The target was an ATPase from Hyphomonadaceae, or possibly a single domain of it. Its modelled binding site spanned helices and loops, with a mix of hydrophobic and charged side chains.

Target sequence: MRDRRRIVISGCSSGGKSSLLGELSARGYHTVEEPGRNIVREALATGGDALPWINPEAFVRKAIEYAHETLHAVANLDAPVFFDRSAVDALAHFERLSISAPPELKAIGEACLYSNPVFFAPPWEALYEQDDERPLPFDIAVLEYQWLRHAYPKRGYAIIDLPKASVATRADFMLRALGLTLTKKT

Starting minibinder, 64 residues: MRTKKEIADEYSEEYKFAPGELEFMQDFLREQGLEVPEDLEEAKKAFAEEMTRVMKEVQEEEDQ

Structure prediction before any mutation:
Amino acid sequence: MRDRRRIVISGCSSGGKSSLLGELSARGYHTVEEPGRNIVREALATGGDALPWINPEAFVRKAIEYAHETLHAVANLDAPVFFDRSAVDALAHFERLSISAPPELKAIGEACLYSNPVFFAPPWEALYEQDDERPLPFDIAVLEYQWLRHAYPKRGYAIIDLPKASVATRADFMLRALGLTLTKKT
Amino acid sequence: MRTKKEIADEYSEEYKFAPGELEFMQDFLREQGLEVPEDLEEAKKAFAEEMTRVMKEVQEEEDQ
Repeated sequence: MRDRRRIVISGCSSGGKSSLLGELSARGYHTVEEPGRNIVREALATGGDALPWINPEAFVRKAIEYAHETLHAVANLDAPVFFDRSAVDALAHFERLSISAPPELKAIGEACLYSNPVFFAPPWEALYEQDDERPLPFDIAVLEYQWLRHAYPKRGYAIIDLPKASVATRADFMLRALGLTLTKKT
Repeated sequence: MRTKKEIADEYSEEYKFAPGELEFMQDFLREQGLEVPEDLEEAKKAFAEEMTRVMKEVQEEEDQ
């Protein structure tokens, strides 16, 4: 059976998203990493200025270009692909900065089409407090979540919040909602 | 107790979605043990300098 769904996982950074993507990958699903880490790594290596804290406009431009490239790279793959964030996250970043995106760049970002629904990692205070690597203040996670919760429905995406549960339970929840846990009938 | 590298890595992950917030940058500088400017533009400059410096150190250590 053909399944070309391009499923986005977004939401707050401290909501357990990376662990969930790791679990999906361990179960044999295709995943695509979020663009920011790769952009930062390249900028530091080349002495470029596309760092969020140096040139946020250049950073977001590269994020949109990366999202487009990675979506295009899997366009013909006959399997579901799970994305850690999307072009919508990058477009929302431009909107938050109150910077007019160049029309061609905005068109590229808006042309990146993903599947409905999108899954969100909600802010989760108990999980946040359990992290020995103490991430940023919880208020930032809530603010990030709220901004993104506006950006996706504005573009026609329905959002499903992931349960505040174990990584395995979250993966089971997603896969059942997508109908991917069904066995073959033979 | 988190190291300067661990702190910088955490803040760089979150900065992408919360740029320019004064308190966020002040908290980073405080955790790095640096003077904390009250002025937004001074805090931005100090944040950018220290974040870039530490992140370069992290990347160079990965080459060991």

All structures and outcomes here were computed, and none was measured in an experiment. Each candidate was made by editing the best design so far and was then compared with it.

## Candidate 1: Ala48→Ile

This edit enlarged a small side chain in the binder's third helix. The starting design had no reliable placement on the target, so the contacts of Ala48 were unknown. The candidate came out behind in the prediction. It could not be placed reliably either, leaving no structural explanation.

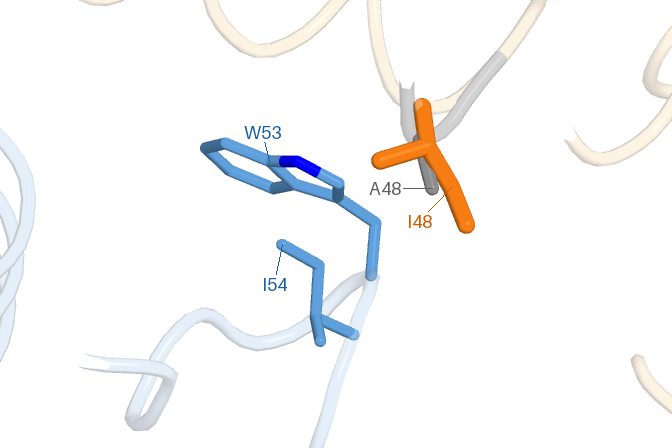
Ala48→Ile near target Trp53 and Ile54, with the old side chain in gray, the new one in orange and target residues in blue. Only one of the repeated predictions is pictured each time, with dashes for its possible hydrogen bonds; the text follows the consensus of the predictions, so the two can differ.

## Candidate 2: Glu14→Lys

The edit reversed the charge of binder Glu14, a first-helix residue whose partners were also unknown. The prediction was about level, and the starting design stayed. Lysine only grazed target Leu136, Pro137 and Ile140, perhaps too lightly to matter.

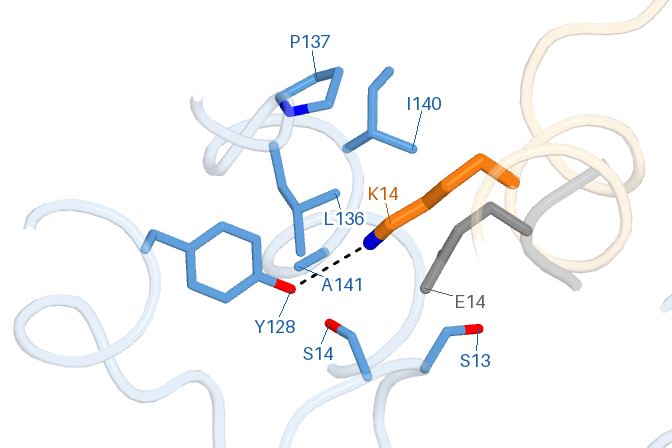
Glu14→Lys among target residues including Leu136, Pro137 and Ile140.

## Candidate 3: Phe24→Val

In the binder's second helix, Phe24, with no assignable contacts, gave way to the smaller valine. This candidate came out roughly even and was not kept. Its placement remained uncertain, so the tie revealed little about the ring's role.

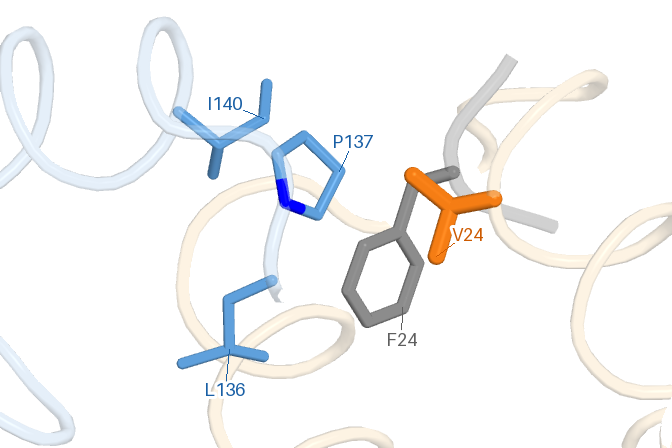
Phe24→Val beside target Leu136, Pro137 and Ile140.

## Candidate 4: Glu10→Leu

Binder Glu10, in the first helix and likewise without known partners, became a hydrophobic leucine. The candidate came out ahead in the prediction and became the best design so far. The binder now had a credible placement, with Leu10 resting against target Arg134 and Pro135. Leucine probably suited the proline ring and the hydrocarbon stem of arginine better than a charged group did.

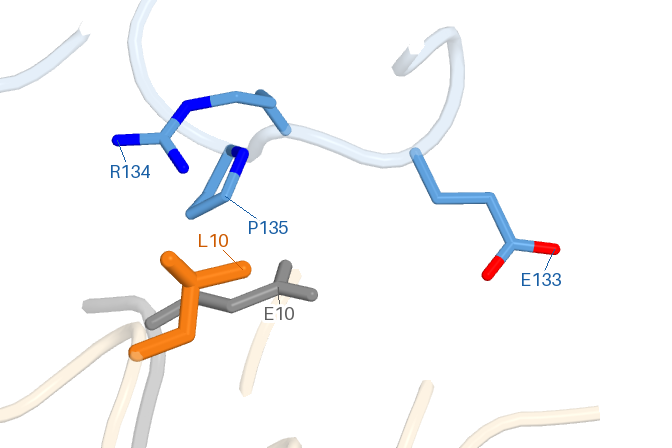
Glu10→Leu with target Glu133, Arg134 and Pro135.

## Candidate 5: Lys56→Ser

With Leu10 carried forward, Lys56 in the binder's third helix lay against target Leu44. Shortening it to serine put the candidate far behind in the prediction, with no dependable placement. Lysine has a long hydrocarbon chain beneath its charge, and serine probably could not reach the leucine.

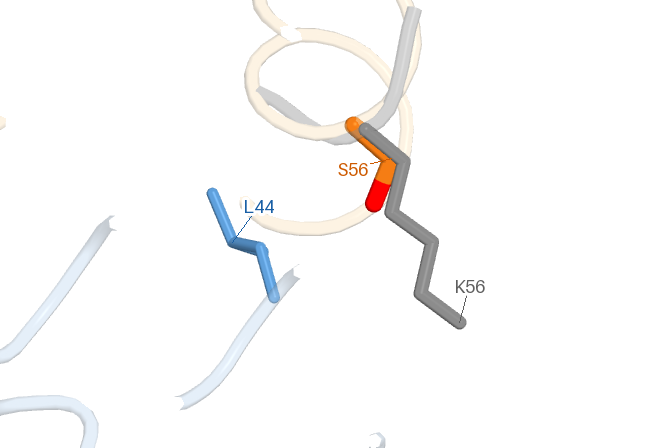
Lys56→Ser next to target Leu44.

## Candidate 6: Arg2→Asn

Asparagine replaced binder Arg2, a loop residue that lay against target Glu133, formed a salt bridge with it and hydrogen-bonded to its backbone. The result fell far behind, and the binding arrangement became uncertain. Being short and neutral, asparagine likely lacked both the reach and the charge for this role.

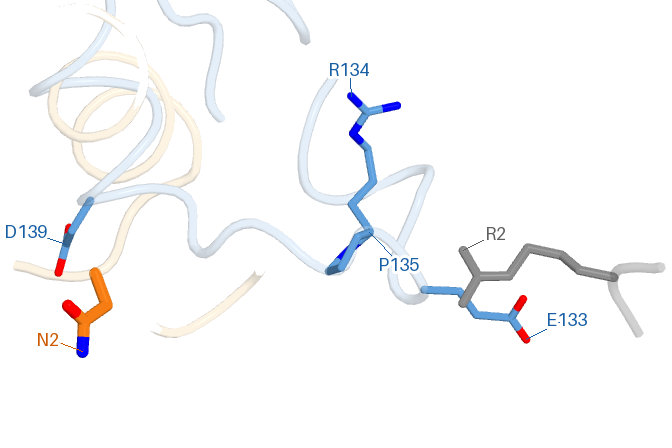
Arg2→Asn overlaid on the earlier design's pose, near target Glu133, Arg134 and Pro135.

## Candidate 7: Glu13→Met and Lys56→Glu

Glu13, in the binder's first helix, formed a salt bridge with target Arg37, while binder Lys56 touched target Leu44. Changed to methionine and glutamate respectively, they left the candidate far behind and without a settled position. Losing the salt bridge, reversing the lysine's charge or both could have been responsible.

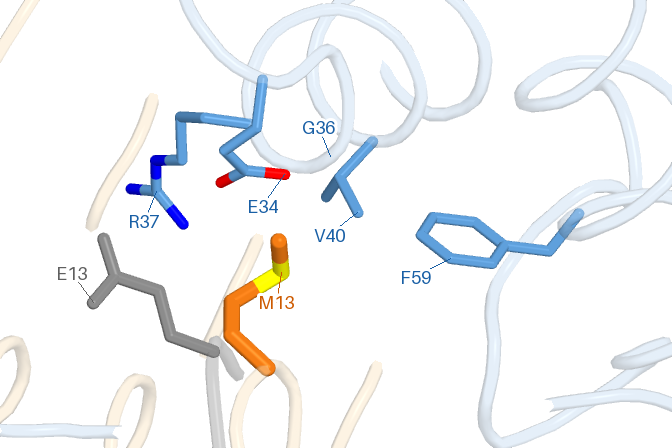
Glu13→Met among target residues including Glu34, Arg37 and Val40.

## Candidate 8: Arg2→Pro and Phe47→Tyr

These edits removed the arginine that held target Glu133 and added a hydroxyl to third-helix Phe47, which met target Trp53. The pair came out far behind in the prediction, with no trustworthy placement. Proline, like asparagine, cannot form a salt bridge, which may have been enough to explain the loss. The tyrosine's own effect remained unknown.

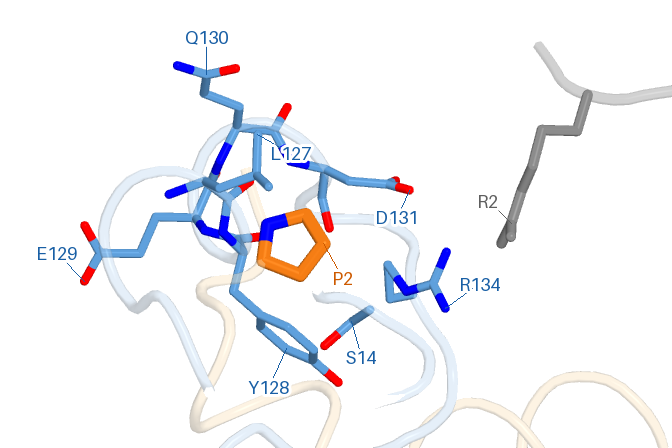
Arg2→Pro overlaid on the earlier design's pose, near target residues including Asp131 and Arg134.

## Candidate 9: Pro19→Ile

Isoleucine replaced Pro19, which sat in the loop after the binder's first helix and only brushed target Arg96. This candidate finished far behind and lost its defined placement. So faint a contact did not explain the result, although proline restricts the backbone and may have held the loop in shape.

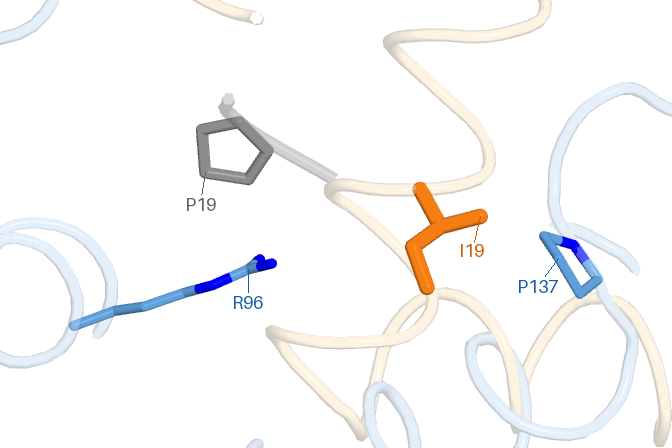
Pro19→Ile overlaid on the earlier design's pose, with target Arg96 and Pro137.

## Candidate 10: Phe47→Ile and Met55→Phe

Both edits lay in the binder's third helix, where Phe47 touched target Trp53 and Met55 touched target Leu44 and Trp53. Together they came out far behind, and the binder could no longer be positioned with confidence. The replacements were still hydrophobic, suggesting that shape mattered around the tryptophan.

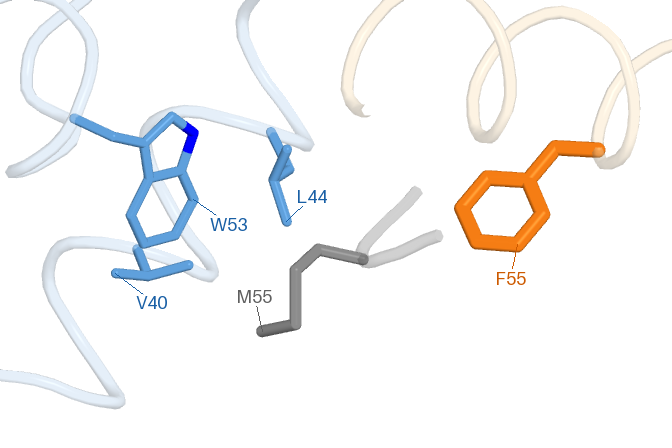
Met55→Phe overlaid on the earlier design's pose, with target Val40, Leu44 and Trp53.

## Candidate 11: Met55→Phe

Here only binder Met55, the neighbour of target Leu44 and Trp53, was changed. The prediction put the candidate behind. Phenylalanine kept the Trp53 contact but met target Val40 in place of Leu44, perhaps because a rigid ring could not follow methionine's flexible path. The milder loss suggested that Phe47→Ile had added to the previous candidate's deficit.

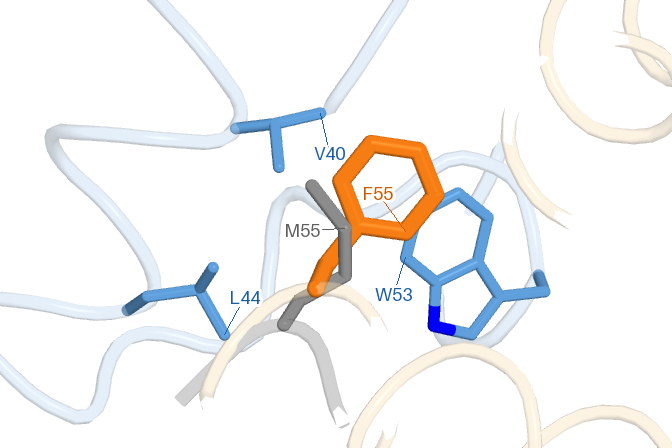
Met55→Phe beside target Val40, Leu44 and Trp53.

## Candidate 12: Met51→Ile

Binder Met51, a helical turn away, also leaned on target Trp53. With isoleucine there, the candidate came out far behind and had no reliable placement. The two residues are similar in size, but isoleucine branches near the backbone and may have fitted the tryptophan poorly.

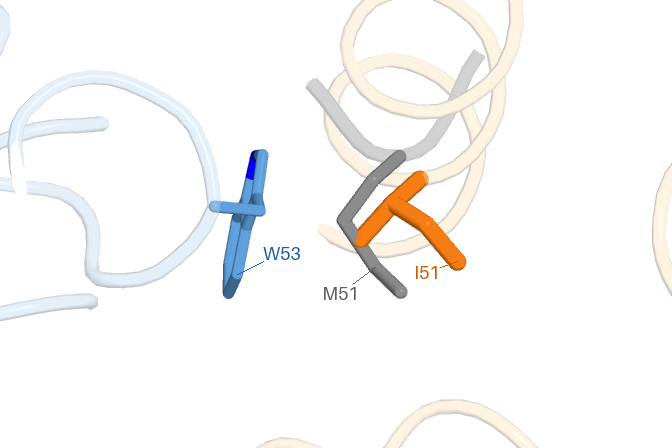
Met51→Ile next to target Trp53.

## Candidate 13: Ala48→Leu

In the best design so far, binder Ala48 lightly touched target Trp53 and Ile54. Enlarging it to leucine sent the candidate far behind in the prediction and left its position unresolved. Since isoleucine had also lost ground here, there was probably little room for a bulky side chain.

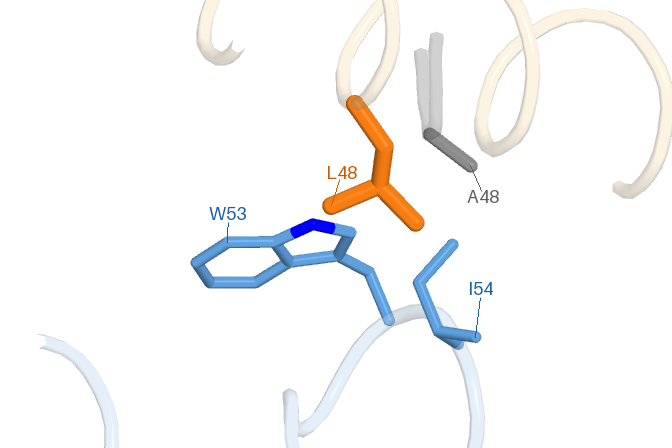
Ala48→Leu overlaid on the earlier design's pose, with target Trp53 and Ile54.

## Candidate 14: Lys16→Phe and Gln59→Phe

Two polar binder residues became phenylalanine. First-helix Lys16 had formed a salt bridge with target Glu34, touched target His93 and hydrogen-bonded through its backbone to target Arg96. Third-helix Gln59 had lain against target Arg41 and Leu44, with a hydrogen bond to the Arg41 backbone. The candidate came out far ahead in the prediction, and both edits were carried forward.

Binder Phe16 now met the target's Phe59 and His93, while the binder's own Phe59 nestled against target Arg37, Val40, Arg41 and Leu44. Elsewhere, binder Asp9 and Glu62 gained salt bridges to target Arg37, binder Phe17 reached target Arg85, and binder Met55 lost touch with target Leu44 and Trp53. Burying nonpolar surface probably outweighed the lost polar bonds, though neither edit could be credited alone.

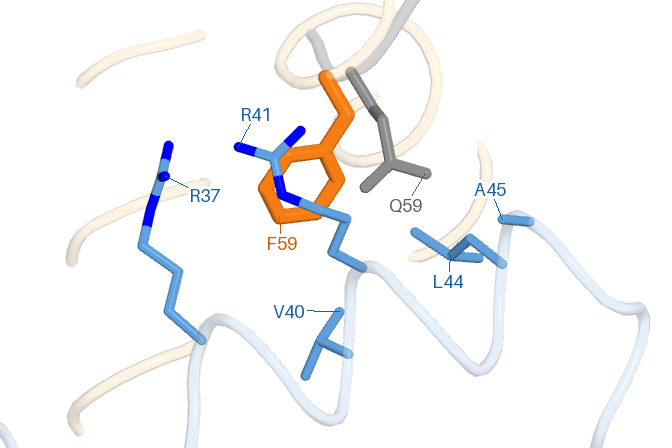
Gln59→Phe with target Arg37, Val40, Arg41, Leu44 and Ala45.

## Candidate 15: Lys56→Tyr

Binder Lys56 still rested on target Leu44 when it was exchanged for tyrosine. Against the new best design so far, this came out far behind. Tyrosine only skimmed Leu44, and binder Glu14 lost its hydrogen bond to the backbone of target Leu136, although binder Met55 regained target Trp53. Taken with the serine and glutamate candidates, this suggested a preference for a long, flexible and perhaps positive side chain.

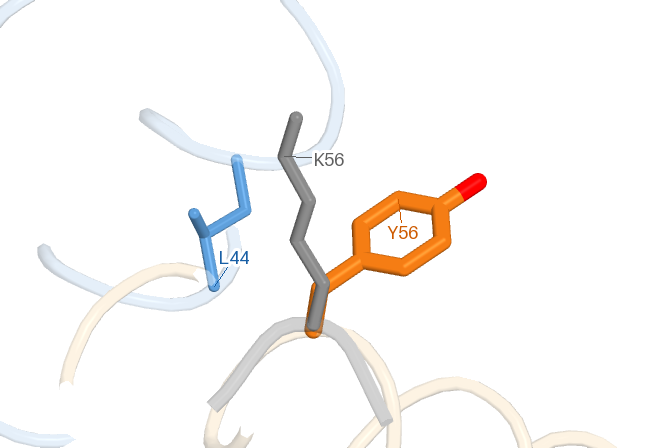
Lys56→Tyr beside target Leu44.

## Candidate 16: Phe59→Tyr

This edit added a hydroxyl to binder Phe59, which lay against target Arg37, Val40, Arg41 and Leu44. The candidate landed far behind in the prediction. Tyrosine kept those neighbours, but the binder shifted: its Arg2 lost packing and a backbone hydrogen bond with target Glu133, its Tyr11 left target Pro135, and its Met55 met target Trp53. Accommodating the polar hydroxyl may have disturbed distant parts of the interface.

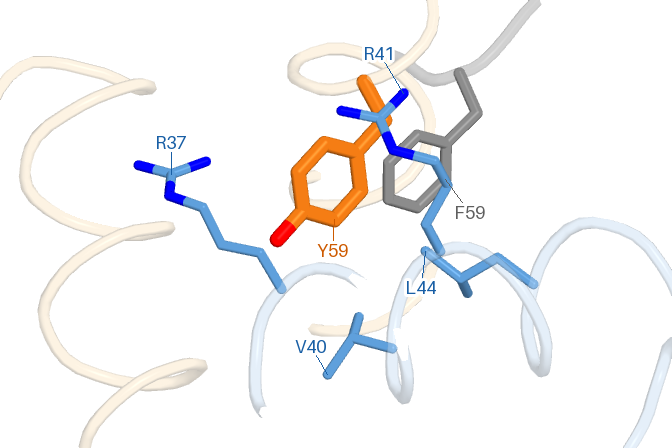
Phe59→Tyr with target Arg37, Val40, Arg41 and Leu44.

## Candidate 17: Glu21→Asn

Neutral asparagine replaced binder Glu21, a loop residue with no persistent target contact. The candidate came out ahead and became the best design so far. Asn21 just brushed target Ile140, and binder Arg2 now hydrogen-bonded to target Glu133 through its own backbone instead of bonding to the target's. These small changes did not clearly explain the gain. Removing a charge or altering the loop's shape may have helped.

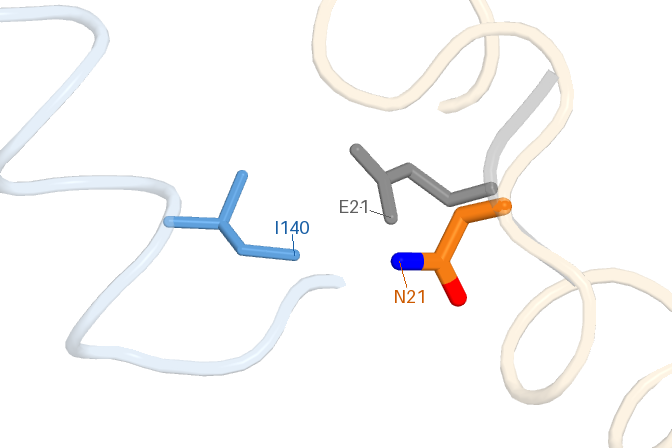
Glu21→Asn near target Ile140.

## Candidate 18: Phe16→Leu

Binder Phe16, which contacted target Phe59 and His93, was trimmed to leucine. The prediction came out about even, so phenylalanine stayed. Leucine kept those partners and added target Pro52, while binder Phe17 lost touch with target Arg85. Hydrophobic bulk seemed sufficient here, even without a ring.

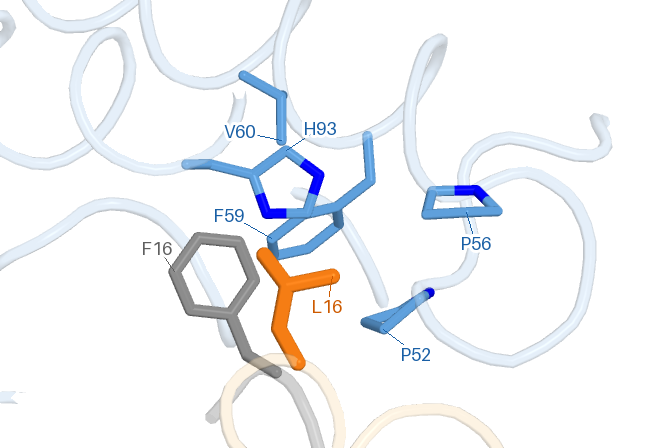
Phe16→Leu among target residues including Pro52, Phe59 and His93.

## The resulting design

Candidate 17 was the best overall, carrying Glu10→Leu, Lys16→Phe, Glu21→Asn and Gln59→Phe. It came out far ahead of the start in the prediction, with a confidently modelled interface.

Final sequence: MRTKKEIADLYSEEYFFAPGNLEFMQDFLREQGLEVPEDLEEAKKAFAEEMTRVMKEVFEEEDQ

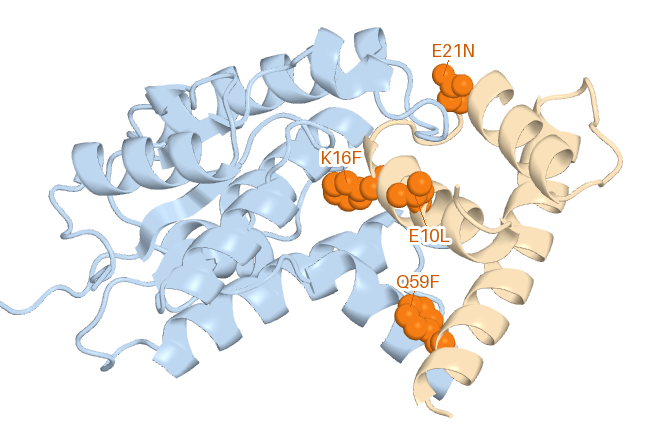
The final complex, with the target in pale blue, the binder in pale orange and side chains that differ from the start as orange spheres.

The predictions favored a binder that covered the target's nonpolar patches with well-fitting side chains. That meant leucine at binder position 10 against target Pro135, phenylalanine or leucine at 16 against target Phe59 and His93, and phenylalanine at 59 against the target helix running from Arg37 to Leu44. Near target Trp53 and Leu44, they favored keeping binder Phe47, a small Ala48 and the flexible Met51, Met55 and Lys56.

Charge pairs completed the modelled interface: binder Arg2 met target Asp131 and Glu133, while acidic binder residues at 9, 62 and 63, never themselves edited, met target Arg37 or Arg41. In the binder's loop, proline was preferred at 19 and neutral asparagine at 21. The predictions argued against removing Arg2, enlarging position 48, branching at 51, placing a ring at 55, putting a short or aromatic residue at 56, and adding a hydroxyl at 59.